# Shaping an antibody Fv against a GRAM domain-containing protein

Target, a GRAM domain-containing protein from Bacteroidota: MSANIREKLEAEKIVKDEPAMWVDSASVMQNGRLILTSKHLVFMLNDAQNAAITIDLDTINAISNETVLVDSNIMSVTYLQYDNVKFSVLNYEDWEKAIEGQRIQPHI

Starting Fv: VH: QVQLQESGPGLVAPSQSLSITCTVSGFSLTSYDVNWVRQPPGKGLEWLGMIYEDGYADYNSALKSRLSISKDNSKSQVFLKMNSLHTDDTARYYCARQIGSYFDYWGQGTTVTVSS VL: DIVLTQSPASLSASVGETVTITCRASGNLFGQLAWYQQKQGKSPQLLVYYASTLEDGVPSRFSGSGSGTQYSLKINSLQPDDFGSYYCQHLNFDDPTFGGGTKLEIK

The site includes a target helix bearing Glu7, Lys8 and Ala11, and strands bearing His40, Val42 and Ala52 to Asp56. VH CDR-H2 faces the helix, VL CDR-L1 and CDR-L2 meet the strand ending at Asp56, and VL Phe93 sits between helix and strands.

Antibody residues are marked VH or VL and numbered sequentially along each chain. All structures and changes in binding are computed, not measured. Each mutant is built on and compared with the baseline, the best design so far.

## The light-chain loops and their VH neighbors

What do VH D104T and VL F30L do together?

Prediction: The mutant ranks far worse and cannot be placed reliably on the target. VL Phe30 lies against target Ala52 and Ile53, whereas VH Asp104 makes no lasting contact. Losing the ring may matter, although the two effects are not separated here.

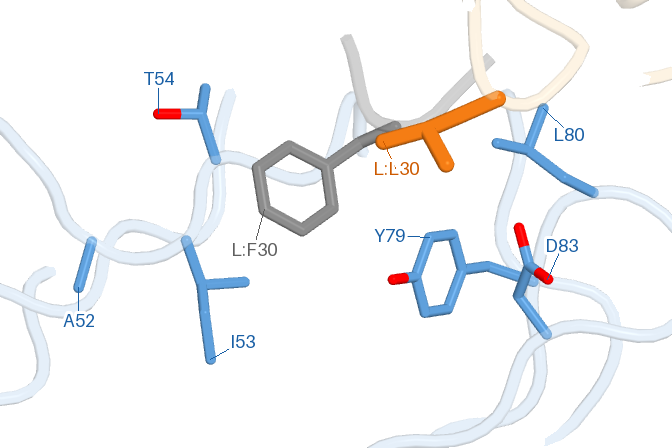
VL F30L is shown near target Ala52, Ile53 and Tyr79, with the old side chain gray, the new one orange and target residues blue. Each close-up shows one of several predicted models, with close polar atoms joined by dashes; the discussion ignores those that don't recur across predictions.

How do VH Y52K, Y56W and D58S fare with VL F93D?

Prediction: This is a much poorer predicted binder, with no dependable pose. It gives up the VH Asp58 salt bridge to target Lys8 and puts a charge where VL Phe93 meets target Ile5, Leu9 and Val42. Either could be costly.

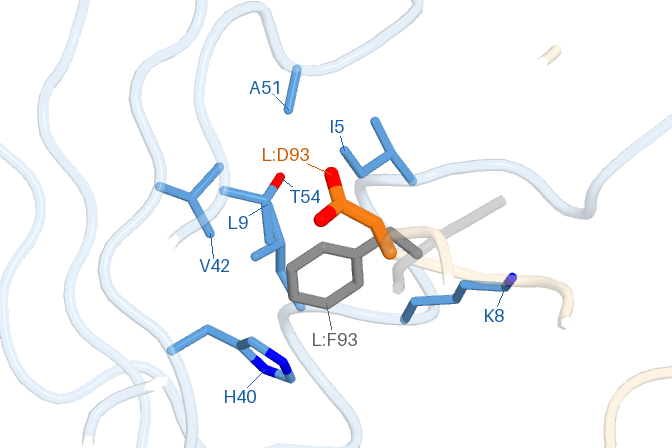
VL F93D is overlaid on the baseline pose beside target Ile5, Leu9 and Val42.

What about VH Y32F and G100Y with VL F30W and F93L?

Prediction: The set is computed to be strongly unfavorable, leaving the new contacts uncertain. It reshapes two VL packing residues and adds a ring where VH Gly100 grazes target Asp56, so crowding is one possible cause.

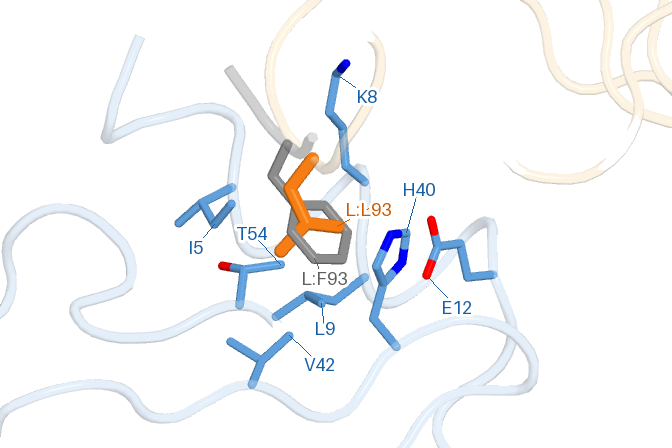
VL F93L appears among target Ile5, Leu9, His40 and Val42.

What follows from VH Y32R and E53P with VL Y50F and F93Y?

Prediction: These mutations are expected to hurt badly, and no clear pose emerges. VL Tyr50, which hydrogen-bonds to target Asp56, loses its hydroxyl, while VL position 93 gains one in largely nonpolar surroundings. Proline might also distort CDR-H2.

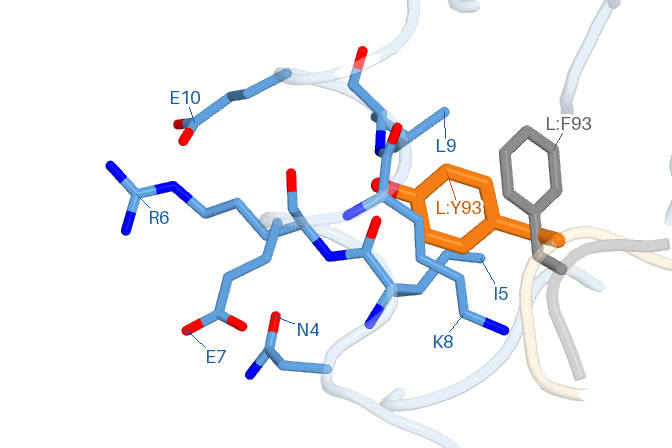
VL F93Y is superimposed on the baseline pose near target Ile5, Lys8 and Leu9.

## CDR-H2 and the edges of the site

How does the Fv respond to VH Y32Q, Y52R, E53W and R97V?

Prediction: It ranks far worse, and its placement is unresolved. Of the replaced residues, only VH Tyr52 makes more than a glancing contact, resting on target Ala11. Arginine may suit that small nonpolar surface poorly, but it is not tested alone.

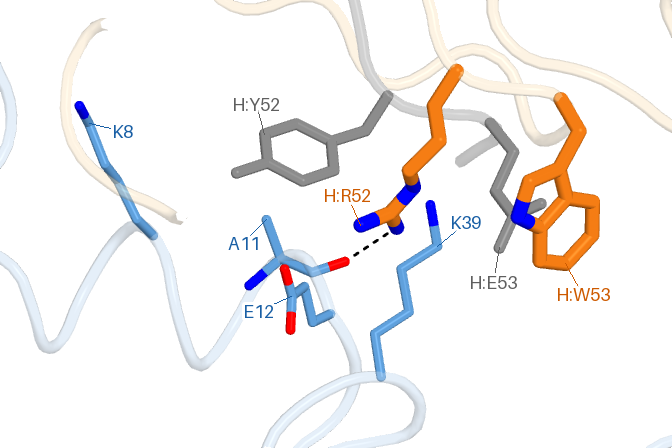
VH Y52R and E53W are drawn with target Lys8, Ala11, Glu12 and Lys39.

What happens with VH S31T and E53N plus VL Y50K and D95F?

Prediction: The mutant is a poorer predicted binder, without a trustworthy pose. VL Tyr50 bonds to target Asp56 and leans on Thr59 and Leu80, a fit that flexible lysine may not reproduce despite its complementary charge. The other replaced residues only brush the target.

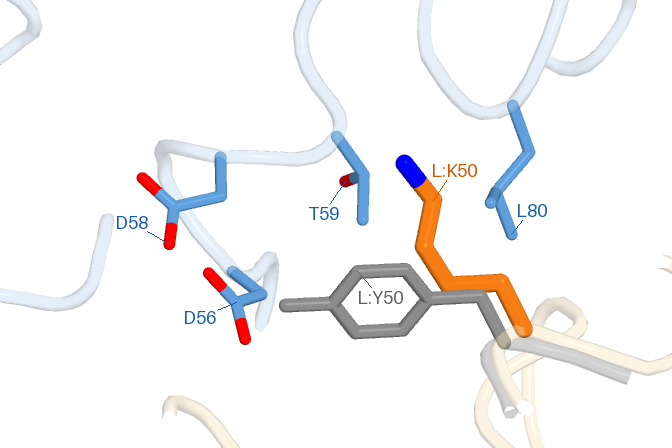
VL Y50K is overlaid on the baseline pose beside target Asp56, Thr59 and Leu80.

What does VH D54N do alone?

Prediction: It is expected to help, and this mutant becomes the baseline. VH Asp54 hardly reaches target Ala11, but asparagine settles against it, perhaps because a neutral amide is easier to accommodate beside this glutamate-rich helix.

Elsewhere, VL Phe30 trades target Ala52 for Thr54 and Ile55, VL Gln32 gains a hydrogen bond to target His40, and VL Tyr50 leaves target Leu80.

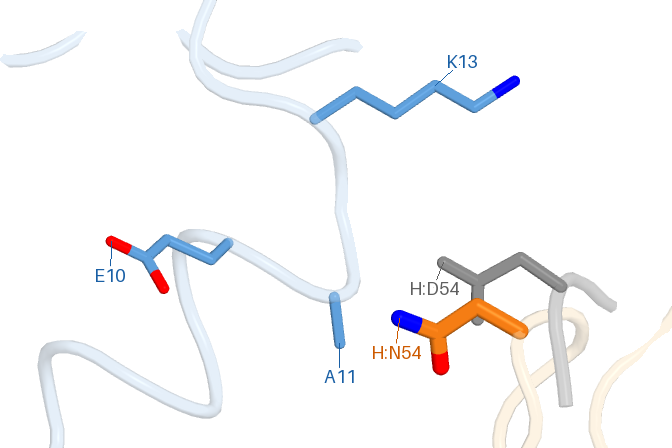
VH D54N appears beside target Glu10, Ala11 and Lys13.

## The aromatic contacts and their surroundings

How does VL F30L fare by itself?

Prediction: It is computed to be highly unfavorable. In the baseline, this CDR-L1 ring spans target Ile53, Thr54, Ile55 and Tyr79; with leucine, no reliable pose is found. Hydrophobicity alone seems insufficient, and the broad, flat ring probably matters.

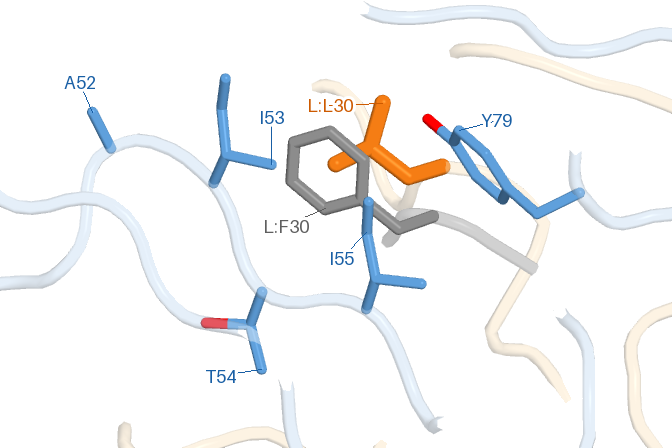
VL F30L is shown with target Ile53, Thr54, Ile55 and Tyr79.

What comes of VH Y52H with VL G31R, D94S and D95R?

Prediction: The mutant ranks much worse, and its contacts cannot be assigned. The mutations alter VH Tyr52 against target Ala11 and VL Asp95 against target Met1. They also make VL markedly more positive, which might be unwelcome near target Lys8.

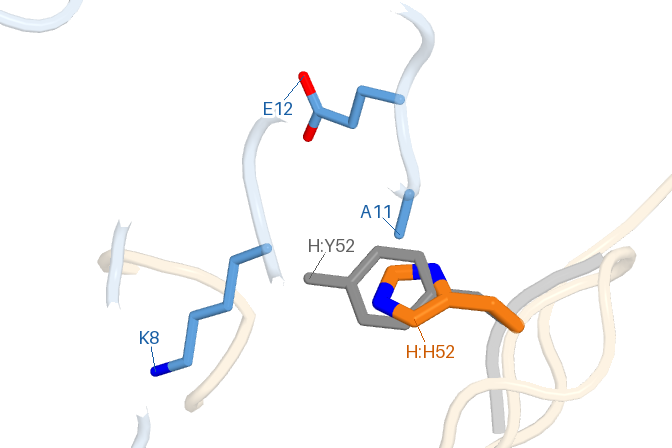
VH Y52H is laid over the baseline pose near target Lys8, Ala11 and Glu12.

And VH N54Q and Y56W with VL G31S and D95N?

Prediction: Together they are expected to hurt greatly, with no settled pose. VH Asn54 and Tyr56 both rest on target Ala11, and the tyrosine also meets Glu7. Larger replacements may fit the helix poorly, though the VL mutations could contribute.

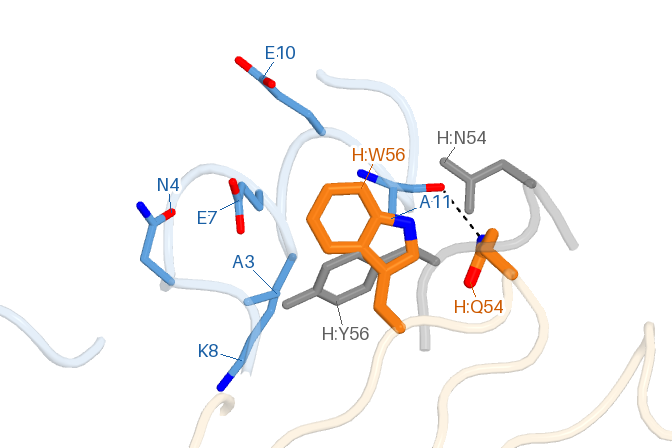
VH Y56W and N54Q are drawn beside target Glu7, Lys8 and Ala11.

What is the effect of VL F30N, G31E, Y50F and D95S?

Prediction: The result is a far poorer predicted binder of uncertain orientation. It lacks both the VL Phe30 ring and the hydroxyl of VL Tyr50, whose baseline hydrogen-bond partners are target Asp56 and Asp58. Ring loss fits the F30L result but is not isolated here.

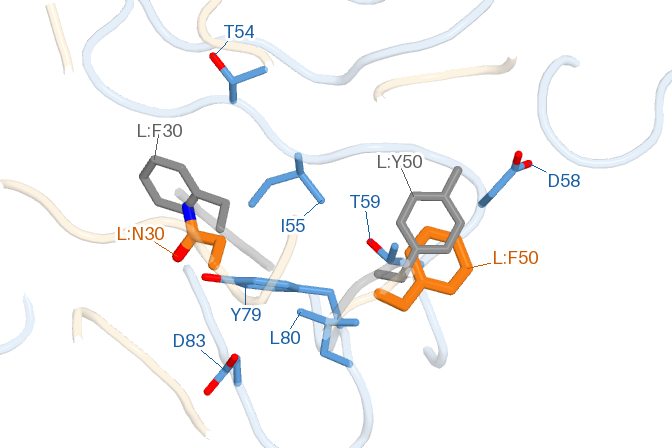
VL Y50F and F30N are overlaid on the baseline pose near target Ile55, Asp58 and Tyr79.

Where do VH E53Y and N54I with VL F93E and D95I rank?

Prediction: They rank far worse and yield no convincing pose. Burying glutamate where VL Phe93 meets target Ile5, Leu9 and Val42 is a plausible penalty. The VH Asn54 amide beside target Ala11 is also gone.

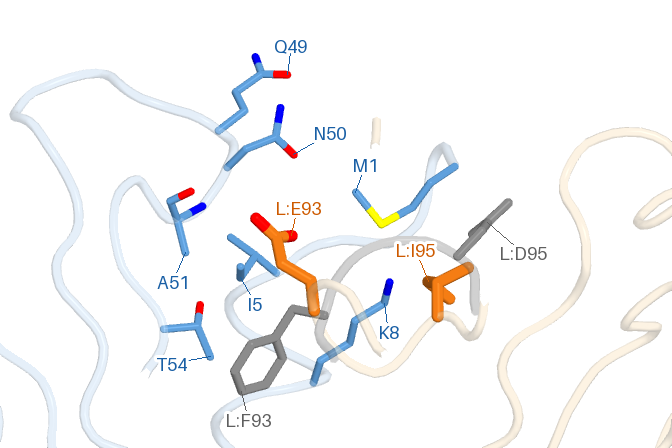
VL F93E and D95I are superimposed on the baseline pose near target Met1, Ile5 and Lys8.

## CDR-H2, CDR-L3 and the adjoining loops

What does VH E53F do on its own?

Prediction: It is computed to be very unfavorable, and the pose becomes unreliable. VH Glu53 only skims target Lys39, so the contacts do not explain so large an effect. Longer-range charge attraction or loop shape may be involved.

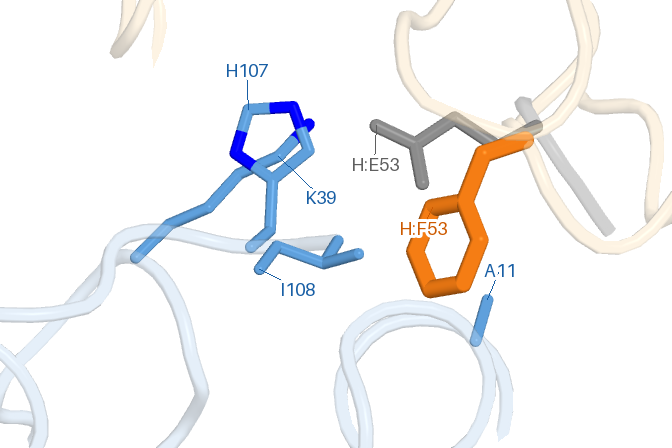
VH E53F appears with target Ala11, Lys39, His107 and Ile108.

How does pairing VH I99E with VL F93I turn out?

Prediction: This is a better predicted binder, and both mutations enter the baseline. VL Ile93 keeps the contacts with target Ile5, Lys8, Leu9 and Glu12 but loses His40, Val42 and Thr54. In CDR-H3, VH Ile99 has no lasting partner, and its replacement approaches the like charge of target Asp58.

Neither change readily explains the gain. VL Gln32 also loses its bond to target His40, but compensation may come from VL Asn92 meeting target Thr54 and VL Asp95 forming a salt bridge with target Lys8.

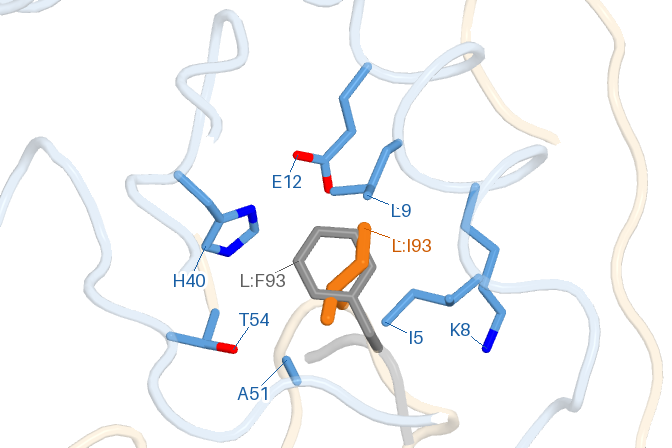
VL F93I is shown among target Ile5, Lys8, Leu9 and Glu12.

What about VH E53W, N54M and Y56T with VL D95Y?

Prediction: The combination is expected to hurt severely, and its geometry is unclear. In this baseline, VH Glu53 pairs with target Lys39 and VL Asp95 with target Lys8. Removing both salt bridges, along with the VH Tyr56 ring on the helix, probably contributes.

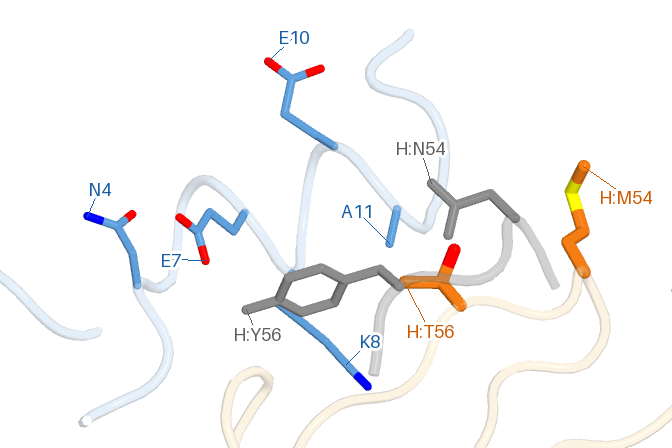
VH Y56T and N54M are drawn near target Glu7, Lys8 and Ala11.

What happens when VH N54D restores the starting residue?

Prediction: The mutant ranks worse. Contact with target Ala11 fades, although VH Tyr56 gains a hydrogen bond to target Glu7. The preference for asparagine over aspartate thus holds in two backgrounds, and VH Asn54 stays.

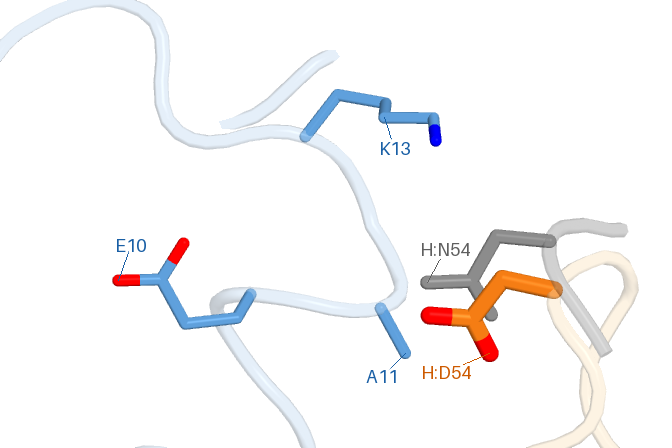
VH N54D appears beside target Glu10, Ala11 and Lys13.

What results from VH Y52L with VL G31K, Q32N and I93F?

Prediction: The set is computed to be favorable and becomes the baseline. Where VL Gly31 scarcely reaches target Leu80, lysine lies against it and forms a salt bridge with target Asp83. VL Phe93 regains target His40, Val42 and Thr54, adding a backbone hydrogen bond to Thr54. VL Asn32 keeps the bond to that threonine's backbone but leaves target Asp56, while VH Leu52 retains target Lys8 and gives up Ala11.

The pose shifts too: VL Phe30 leaves target Ile55 and Tyr79, VH Tyr56 bonds to target Glu7, and VH Asp33 nears the like-charged target Glu12. No single mutation can be credited.

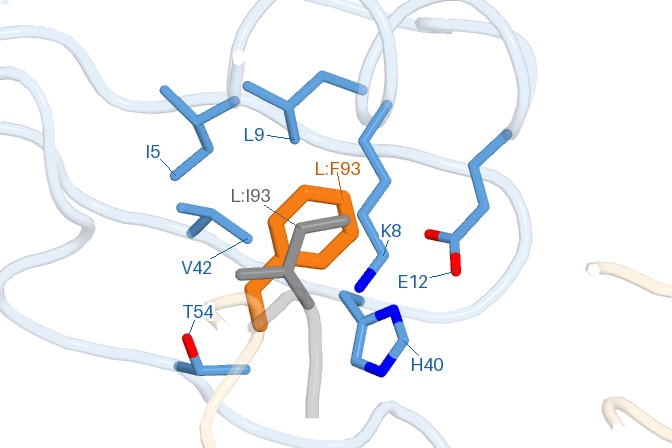
VL I93F is shown among target Leu9, His40, Val42 and Thr54.

## The interface as a whole

The best design is a far better predicted binder than the start. It carries VH Y52L, D54N and I99E with VL G31K and Q32N.

Its sequence: VH: QVQLQESGPGLVAPSQSLSITCTVSGFSLTSYDVNWVRQPPGKGLEWLGMILENGYADYNSALKSRLSISKDNSKSQVFLKMNSLHTDDTARYYCARQEGSYFDYWGQGTTVTVSS VL: DIVLTQSPASLSASVGETVTITCRASGNLFKNLAWYQQKQGKSPQLLVYYASTLEDGVPSRFSGSGSGTQYSLKINSLQPDDFGSYYCQHLNFDDPTFGGGTKLEIK

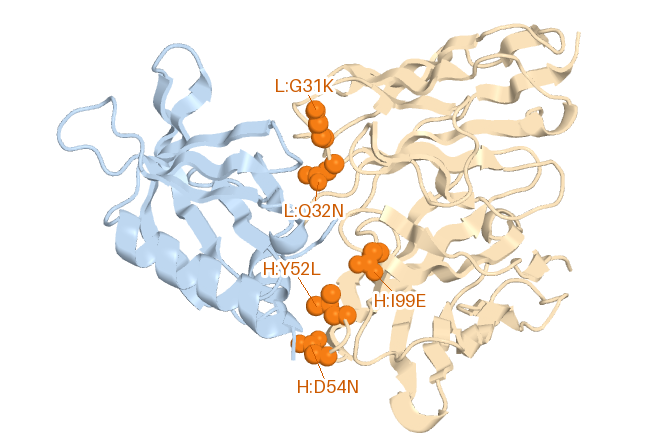
The final complex shows the target in pale blue, the Fv in pale orange and side chains that differ from the start as orange spheres.

The predictions favor a hydrophobic residue at VL 93 against target Ile5 and Leu9. Phenylalanine and isoleucine both appear in improved designs, with the ring also reaching the strands. Single mutations give the clearest guidance: phenylalanine over leucine at VL 30 on target Ile53, asparagine over aspartate at VH 54 beside target Ala11, and glutamate over phenylalanine at VH 53 near target Lys39.

With less direct support, the favored model puts tyrosines at VH 56 and VL 50 to bond with target Glu7 and Asp56, and an amide at VL 32 for the target Thr54 backbone. It also matches charges: VH Asp33 with target Lys39, VH Asp58 with target Lys8, and VL Lys31 with target Asp83.

The predictions discourage an acid at VL 93, bulkier residues at VH 54 and loss of those two tyrosines, although these warnings all rest on mutants with several changes.